# Fitting a minibinder to PqqD

How can a small protein cover exposed hydrophobic side chains while also satisfying the charges and backbone groups around them? This site on coenzyme PQQ synthesis protein D (PqqD), from Eubacteriales, poses that problem, with methionines and isoleucines lying between an acidic turn and a basic loop. Every structure and binding outcome here is computed, and none has been measured.

Target sequence: MIRARDGFVMQKMLDEYMIIATGENADHFRKIIQTNETGAFYWGMIEKGTTFEKLIAVSMERYVDLDEPTARQDIGEFLESISPAIETIQ

Starting binder, 92 residues: SEEFIERILRYLDEEEIERFLRIADLFKIEEEVDEDEVTLTIRAYPGTSIERLKFVAAIFIVVLIRENPEFVDIEIDKDDDRREIILRMKRR

This is the structural model for those sequences.
């Protein structure tokens, strides 16, 4: 299961979104993670806890003509880009 | 001002700090602190790109959030005519 670490928040800034470390995490991670509306959609699922396969399935339902290999690659790249803000459980 | 620079140095990564310092003179930043709200107005001089204005706004959003861990909400408005982004943070 993939979920957001405690002490990371998403803040909308105009047409963009930011993931920002807060509290004790701010001492270890001071960078700003920027993303878009699609990343914010994935983050909503990640906050609740999800899986790589669930993200792929929901993405293919949301985006017309998105195929699985492309979704898998895009979501994999997204998860890597936000890796400091997420954790894998079990 | 030097007050803002000290706050940015405290909360941001070295890369973001260096990027901000290169362009800091392109912006005028004003802070107003009321009983339960902080307002930051970030105004760009003419010719400054929207991307640079958004970057500076992102820097100060981080500063506000990290200075006020109990914050309720940050409202963000853009005024194209004045080349401004306005951050309004409510405190408890």
């Amino acid at each position: 299961m993939i979920r957001a670490r405690d002490g990371f928040v998403m803040q909308k800034m105009l047409d963009e979104y930011m993931i920002i470390a807060t509290g004790e995490n701010a001492d270890h991670f001071r960078k700003i993670i920027q993303t878009n509306e699609t990343g914010a959609f994935y983050w909503g699922m990640i906050e609740k806890g999800t899986t790589f396969e669930k993200l792929i399935a929901v993405s293919m339902e949301r985006y017309v003509d998105l195929d699985e290999p492309t979704a898998r690659q895009d979501i994999g790249e997204f998860l890597e880009s936000i890796s400091p803000a997420i954790e894998t459980i079990q | 001002s030097e007050e803002f620079i000290e706050r940015i140095l405290r909360y941001l990564d070295e890369e973001e700090i260096e990027r901000f310092l290169r362009i800091a003179d392109l912006f005028k930043i004003e802070e107003e602190v009321d009983e339960d709200e902080v307002t930051l107005t970030i105004r760009a001089y003419p010719g400054t790109s929207i991307e640079r204005l958004k970057f500076v706004a992102a820097i100060f959003i981080v500063v506000l959030i990290r200075e006020n861990p109990e914050f309720v909400d940050i409202e963000i408005d853009k005024d194209d005519d004045r080349r401004e982004i306005i951050l309004r943070m409510k405190r408890r």

Each round mutates the working design, the best binder so far, and is judged against it. Mutations carry forward only when they improve on it.

## 1. What happens with glutamate in place of Asp13 and tyrosine in place of Arg66?

Predicted affinity falls sharply. Arg66, in binder helix 3, hydrogen-bonds to the backbone of target Ala21 and Phe29, whereas tyrosine only rests against Ala21 and Ala26. Binder positions 13 and 15 also lose their salt bridges to target Lys31. Either mutation could be responsible.

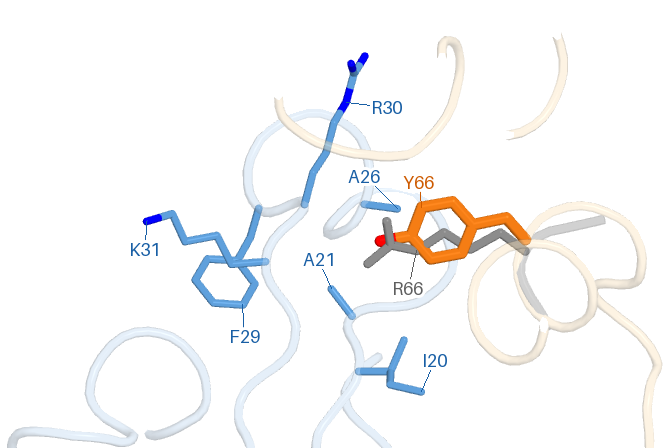
Tyrosine in place of Arg66 near target Ala21, Ala26 and Phe29, with the old side chain gray, the new one orange and target residues blue. In every panel, a dashed line is a polar contact in that particular model; the description keeps to bonds found in a majority of the models.

## 2. What about isoleucine in place of Lys54 and histidine in place of Phe71?

The pair is predicted to weaken binding. In helix 3, isoleucine keeps the lysine's contacts with target Met13 and Leu14 but cannot form its salt bridges to Asp15 and Glu16, a plausible cost. Binder loop position 71 loses only a faint contact with target Gln11.

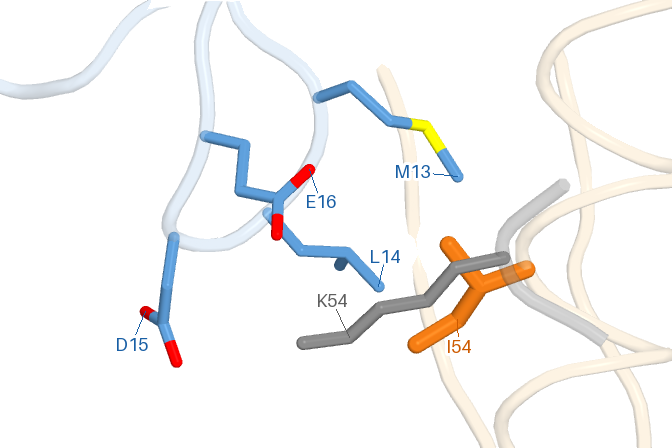
Isoleucine in place of Lys54, beside target Met13, Leu14, Asp15 and Glu16.

## 3. How do serine in place of Ile61 and isoleucine in place of Arg66 fare?

Predicted affinity drops steeply. The complex cannot be modelled reliably, so the new contacts are unknown. Helix 3 gives up both a hydrophobic partner for target Met13 and Met18 and the arginine that bonds to the target's backbone.

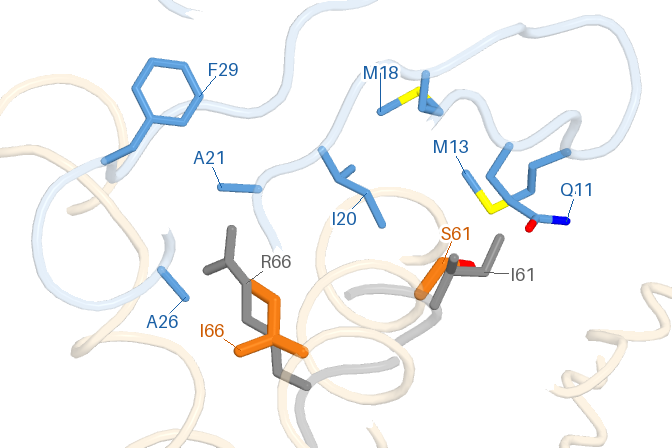
Serine in place of Ile61 and isoleucine in place of Arg66, with target Met13, Met18, Ala21 and Phe29.

## 4. What does tyrosine in place of Lys78 do?

Predicted affinity holds about level, and lysine stays. Both side chains reach from binder strand 3 to target Leu14, suggesting that a ring and lysine's hydrocarbon stem serve similarly here.

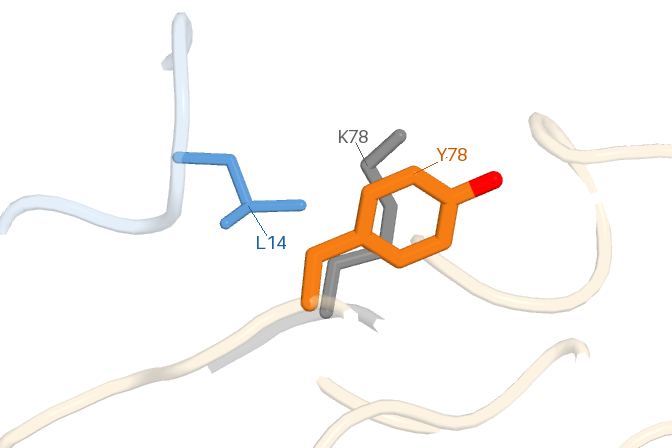
Tyrosine in place of Lys78, beside target Leu14.

## 5. What about lysine in place of Ala58 and glycine in place of Pro69?

Predicted affinity rises, and both mutations join the working design. From helix 3, alanine reaches only target Met18. Lysine also lies against Met13, forms a salt bridge with target Glu16 and hydrogen-bonds to Gln34. Its long stem and charged tip seem suited to this hydrophobic patch with a polar rim, although binder Leu12 and Ile85 lose hydrophobic contacts. Loop position 69 makes no lasting contact either way, but a contribution from glycine cannot be excluded.

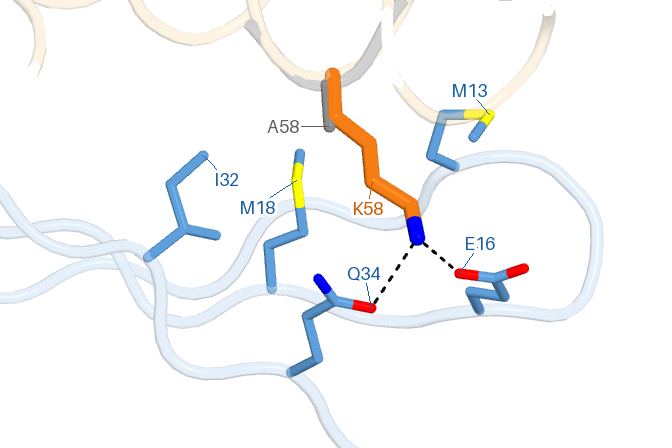
Lysine in place of Ala58, among target Met13, Glu16, Met18 and Gln34.

## 6. What does alanine in place of Val62 do?

It is predicted to strengthen binding and carries forward. This helix 3 position lets go of target Ile20 but still meets Ile32. Binder Leu12 regains contact with Ile32 while losing a hydrogen bond to target Arg30, and binder Glu16 now touches Ile32 and bonds to its backbone. The smaller side chain may let its neighbours settle closer.

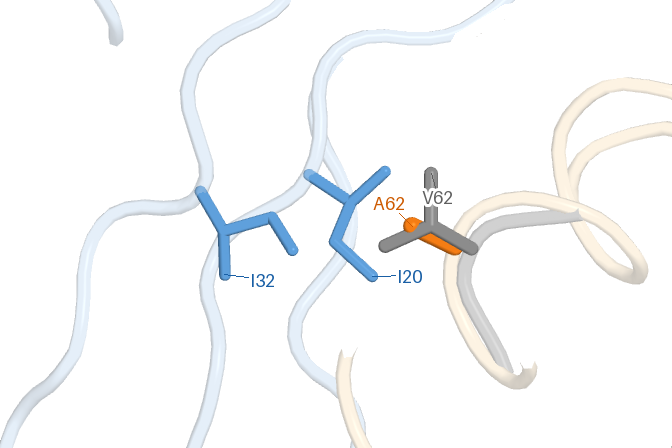
Alanine in place of Val62, near target Ile20 and Ile32.

## 7. What follows from phenylalanine in place of Tyr11 and threonine in place of Asp13?

Modelled binding becomes much weaker. Neutral threonine loses the binder loop's salt bridge to target Lys31, and binder Glu15 loses its own. Binder Arg10 and Arg66 also shed hydrogen bonds. Either ring at position 11, in helix 1, merely grazes target Arg30, making threonine the likelier cause.

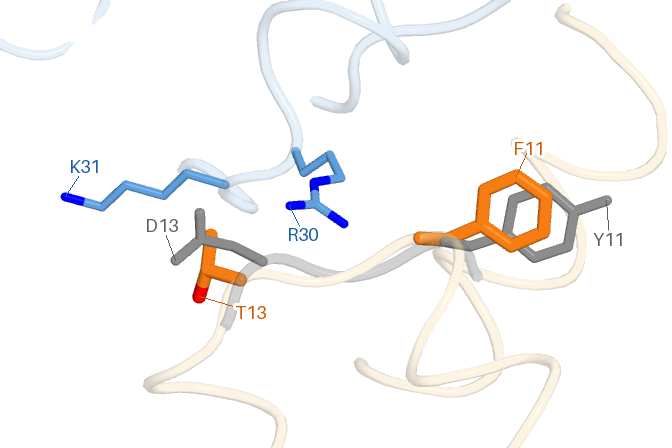
Phenylalanine in place of Tyr11 and threonine in place of Asp13, near target Arg30 and Lys31.

## 8. How do arginine in place of Lys58 and tyrosine in place of Glu70 fare?

Predicted affinity scarcely moves, so neither is kept. Arginine preserves the hydrophobic contacts and the salt bridge to target Glu16, though not the hydrogen bond to Gln34. Tyrosine gives up most of loop position 70's contact with target Val9 and Thr22, and binder Lys54 loses its bridge to target Glu16. These losses appear tolerable or offset.

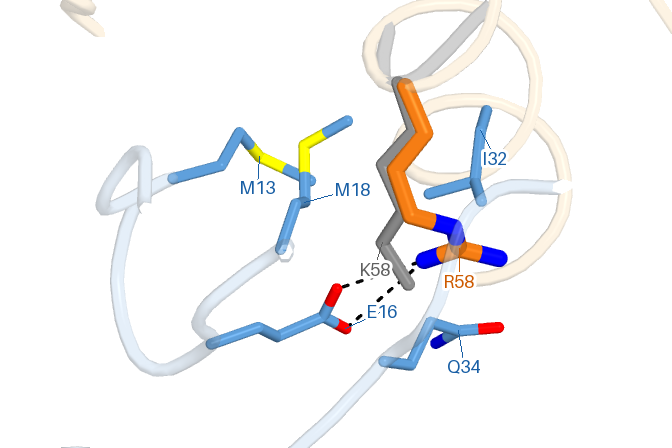
Arginine in place of Lys58, among target Met13, Glu16, Met18 and Gln34.

## 9. What about isoleucine in place of Glu70 and glutamate in place of Ile85?

Together they are predicted to weaken binding greatly. Position 70 leaves target Val9 and Thr22, and position 85, in strand 4, no longer brushes target Leu14. The binder appears to shift: its Phe71, Val72 and Ile74 gain contacts while Leu12 and Asp13 lose some. A new charge in strand 4 might also disturb the fold.

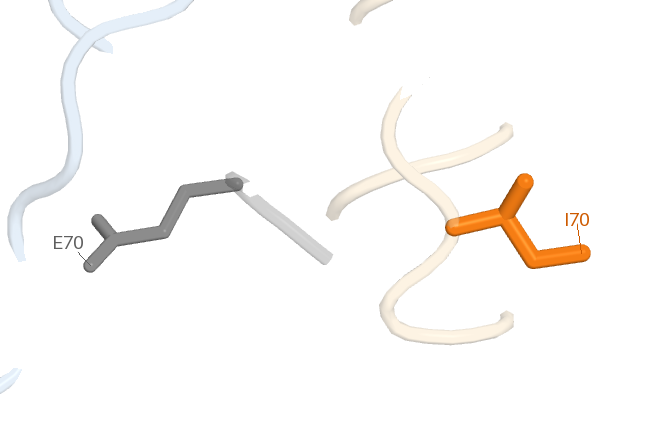
Isoleucine in place of Glu70, with the old binder laid onto the new pose and no target residue near enough to draw.

## 10. What happens with leucine in place of Ala57 and methionine in place of Ile76?

Predicted affinity falls a long way. Leucine, in helix 3, still touches target Met13, but position 76 in strand 3 loses Met13 and keeps only Leu14. Binder Leu12 and Asp13 lose contacts too, so the reshaped side chains may change how the whole binder sits.

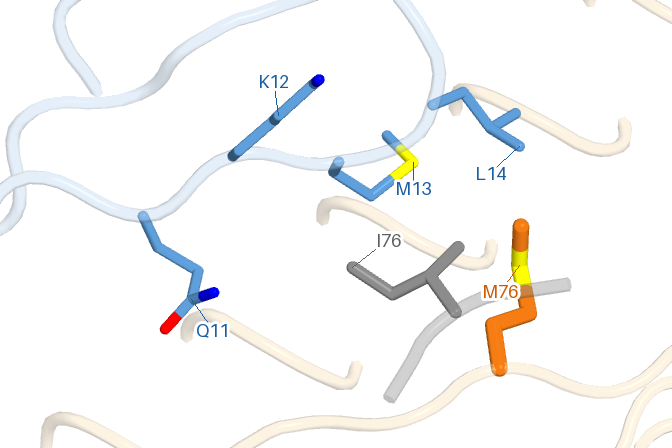
Methionine in place of Ile76, near target Met13 and Leu14.

## 11. What follows from glutamate in place of Leu12 and proline in place of Glu15?

The result is a large fall in predicted affinity. The binder loop trades leucine's hydrophobic contact with target Ile32 for a glancing one, and proline in helix 2 cannot pair with target Lys31. Unchanged binder Asp13 loses its bridge to Lys31 as well, suggesting that the whole segment is displaced.

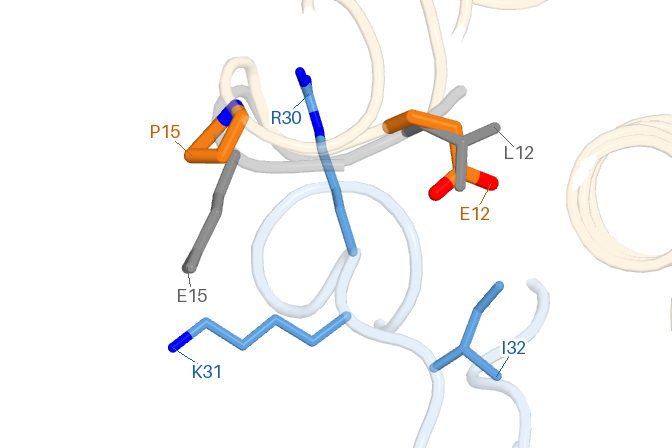
Glutamate in place of Leu12 and proline in place of Glu15, near target Arg30, Lys31 and Ile32.

## 12. How do valine in place of Lys58 and phenylalanine in place of Ile61 fare?

They are predicted to weaken binding severely. Both still cover target Met13 and Met18, with valine also reaching Ile32 and phenylalanine Ile20. However, the salt bridge to target Glu16 and the hydrogen bond to Gln34 vanish. Lost polar contacts, crowding by the ring, or both could explain the result.

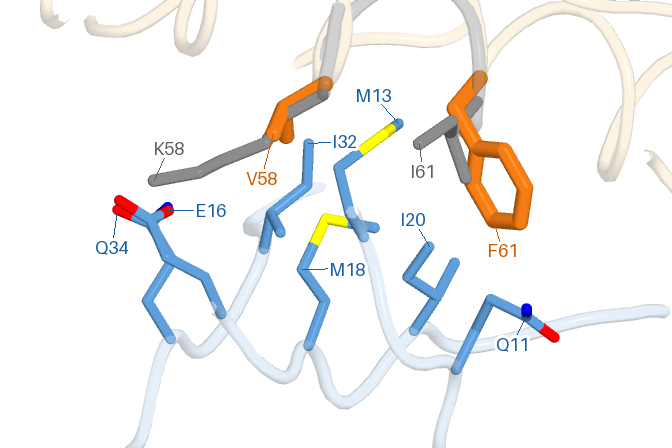
Valine in place of Lys58 and phenylalanine in place of Ile61, among target Met13, Glu16, Met18, Ile20 and Gln34.

## 13. What does glutamate in place of Asp77 do?

Predicted binding is essentially unchanged, and aspartate stays. This strand 3 position keeps its charge and has no lasting target contact with either side chain.

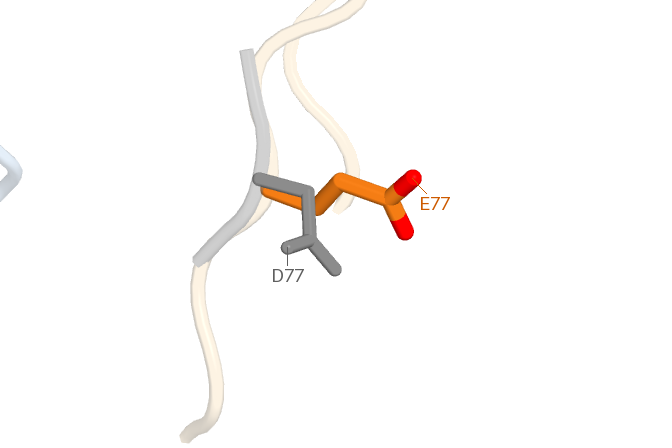
Glutamate in place of Asp77, with no target residue near enough to draw.

## 14. What about tryptophan in place of Tyr11 and methionine in place of Ala57?

Predicted affinity falls. Tryptophan reaches target Ala26, and methionine touches target Leu14 as well as Met13. Meanwhile binder Leu12 leaves target Ile32, and binder Arg66 and Glu70 lose hydrogen bonds to target Phe29 and Thr22, respectively. Added bulk seems to gain local contact at the expense of fit elsewhere.

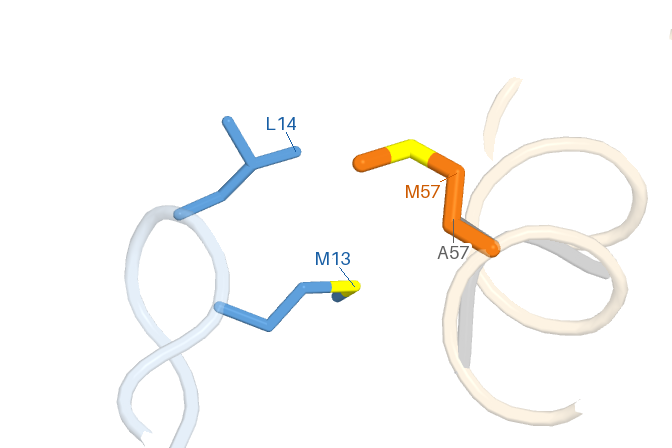
Methionine in place of Ala57, beside target Met13 and Leu14.

## 15. What happens with leucine in place of Asp13 and isoleucine in place of Glu70?

Binding is predicted to weaken sharply. Leucine still lies against target Arg30 and Lys31, but neither it nor binder Glu15 forms a salt bridge there. Isoleucine loses the hydrogen bond to target Thr22 and only skims Val9. Both positions lose polar contacts, so the cost cannot be assigned to one.

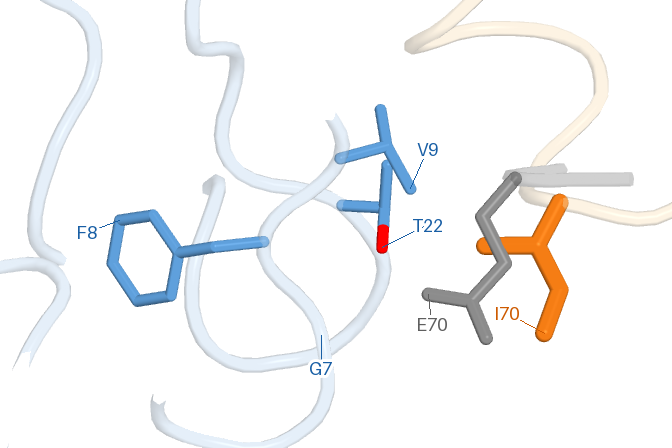
Isoleucine in place of Glu70, near target Val9 and Thr22.

## 16. What follows from tyrosine in place of Arg66 and threonine in place of Ile74?

Predicted affinity plunges. In the working design, Arg66 hydrogen-bonds to the backbone of target Ala21, Phe29, Arg30 and Lys31. Tyrosine offers only surface contact with Ile20, Ala21 and Ala26. Threonine, in strand 3, sits more firmly against target Gln11, so the missing arginine is the likelier cause.

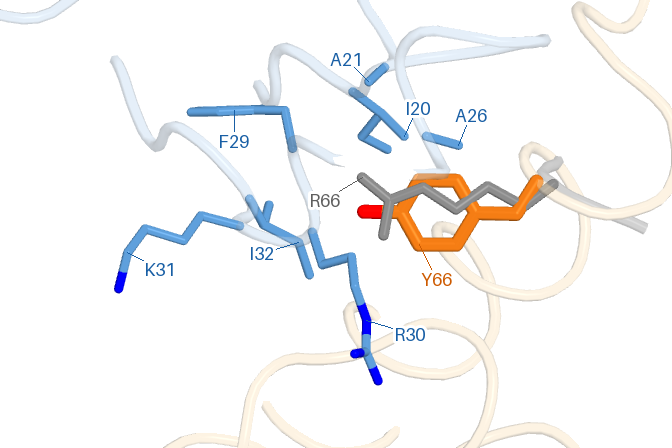
Tyrosine in place of Arg66, among target Ala21, Ala26, Phe29, Arg30 and Lys31.

## 17. How do methionine in place of the binder's Glu16 and glycine in place of Glu70 fare?

The pair is predicted to strengthen binding, and both enter the working design. Methionine, in helix 2, gives up the hydrogen bond to target Ile32 but offers it a hydrophobic partner. Glycine largely releases target Val9 and Thr22, while binder Ile74 gains a backbone hydrogen bond to target Gln11. A better hydrophobic match or a more flexible loop could account for the gain.

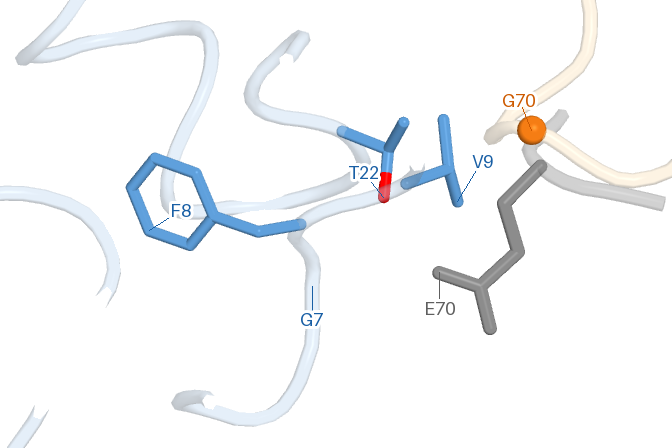
Glycine in place of Glu70, near target Val9 and Thr22.

## 18. What about arginine in place of Asp13 and arginine in place of Lys54?

Predicted affinity falls heavily. Position 13 loses contact with target Arg30 and Lys31, probably through charge repulsion, and binder Leu12 and Met16 leave target Ile32. Arginine at 54 keeps the salt bridges to target Asp15 and Glu16 but loses Met13 and Leu14, which may add to the cost.

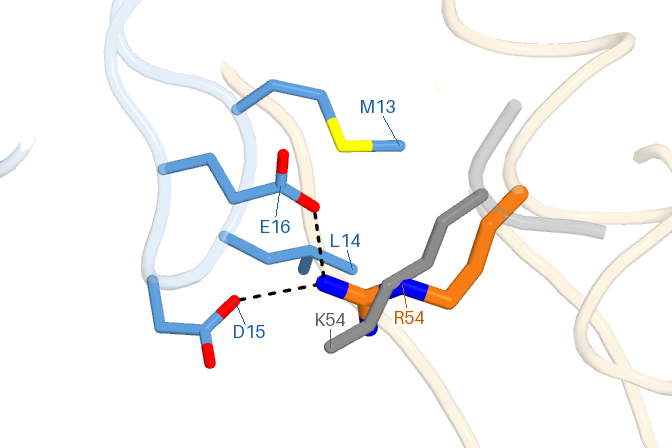
Arginine in place of Lys54, near target Met13, Leu14, Asp15 and Glu16.

## 19. What happens with asparagine in place of Lys58 and leucine in place of Arg66?

Much weaker binding is predicted, and no dependable model of the complex shows the new contacts. Chemically, asparagine cannot replace lysine's salt bridge to target Glu16, and leucine's side chain cannot hydrogen-bond to the target's backbone.

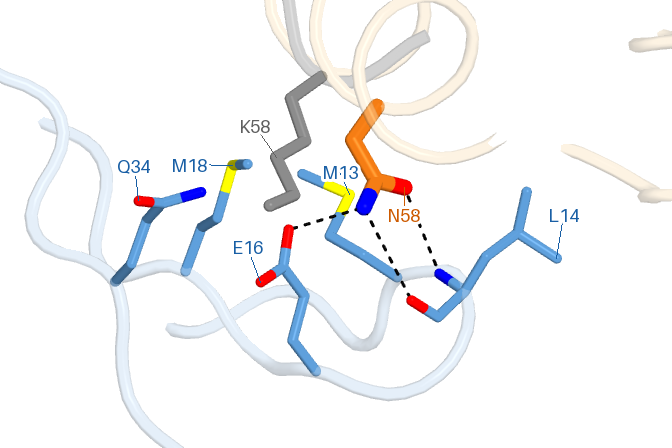
Asparagine in place of Lys58, with target Met13, Glu16, Met18 and Gln34.

## What this target wants from a binder

The best design comes from round 17, with predicted binding far stronger than at the start. It carries methionine in place of Glu16, lysine in place of Ala58, alanine in place of Val62, and glycine in place of both Pro69 and Glu70.

Final binder: SEEFIERILRYLDEEMIERFLRIADLFKIEEEVDEDEVTLTIRAYPGTSIERLKFVAKIFIAVLIRENGGFVDIEIDKDDDRREIILRMKRR

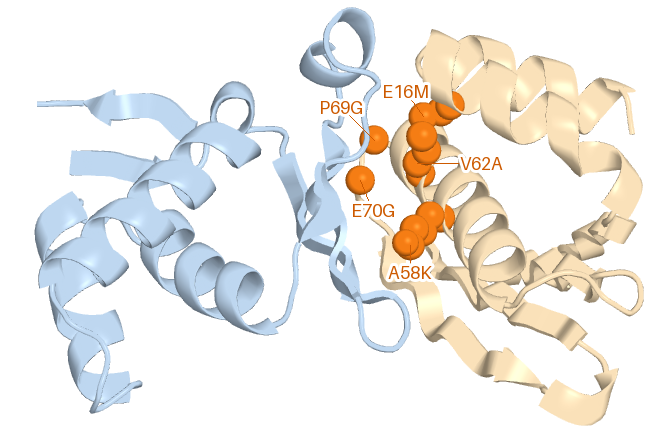
The final complex, with the target pale blue, the binder pale orange and the side chains that differ from the start as orange spheres.

The predictions favor a hydrophobic centre of modest bulk. Binder Ile61, Ile65 and Ile76 cover target Met13, Leu14, Met18 and Ile20, while binder Leu12, Met16 and Ala62 meet target Ile32. Alanine at 62 is the only improvement traced to a single mutation, and designs that enlarge Ala57 fare worse.

Around that centre, they favor matched polar groups. Binder Lys54 and a long, positive side chain at 58 face the target's acidic turn at Asp15 and Glu16. Binder Asp13 pairs with target Lys31, and binder Arg66 donates hydrogen bonds to the target's backbone. Binder positions 77 and 78 tolerate the changes tried.

The predictions argue against replacing Arg66 or Asp13, removing the positive charge at 54 or 58, or putting charge at Leu12 or Ile85, though each warning rests on paired mutations. They favor preserving the fit of the whole interface over adding contacts with larger side chains.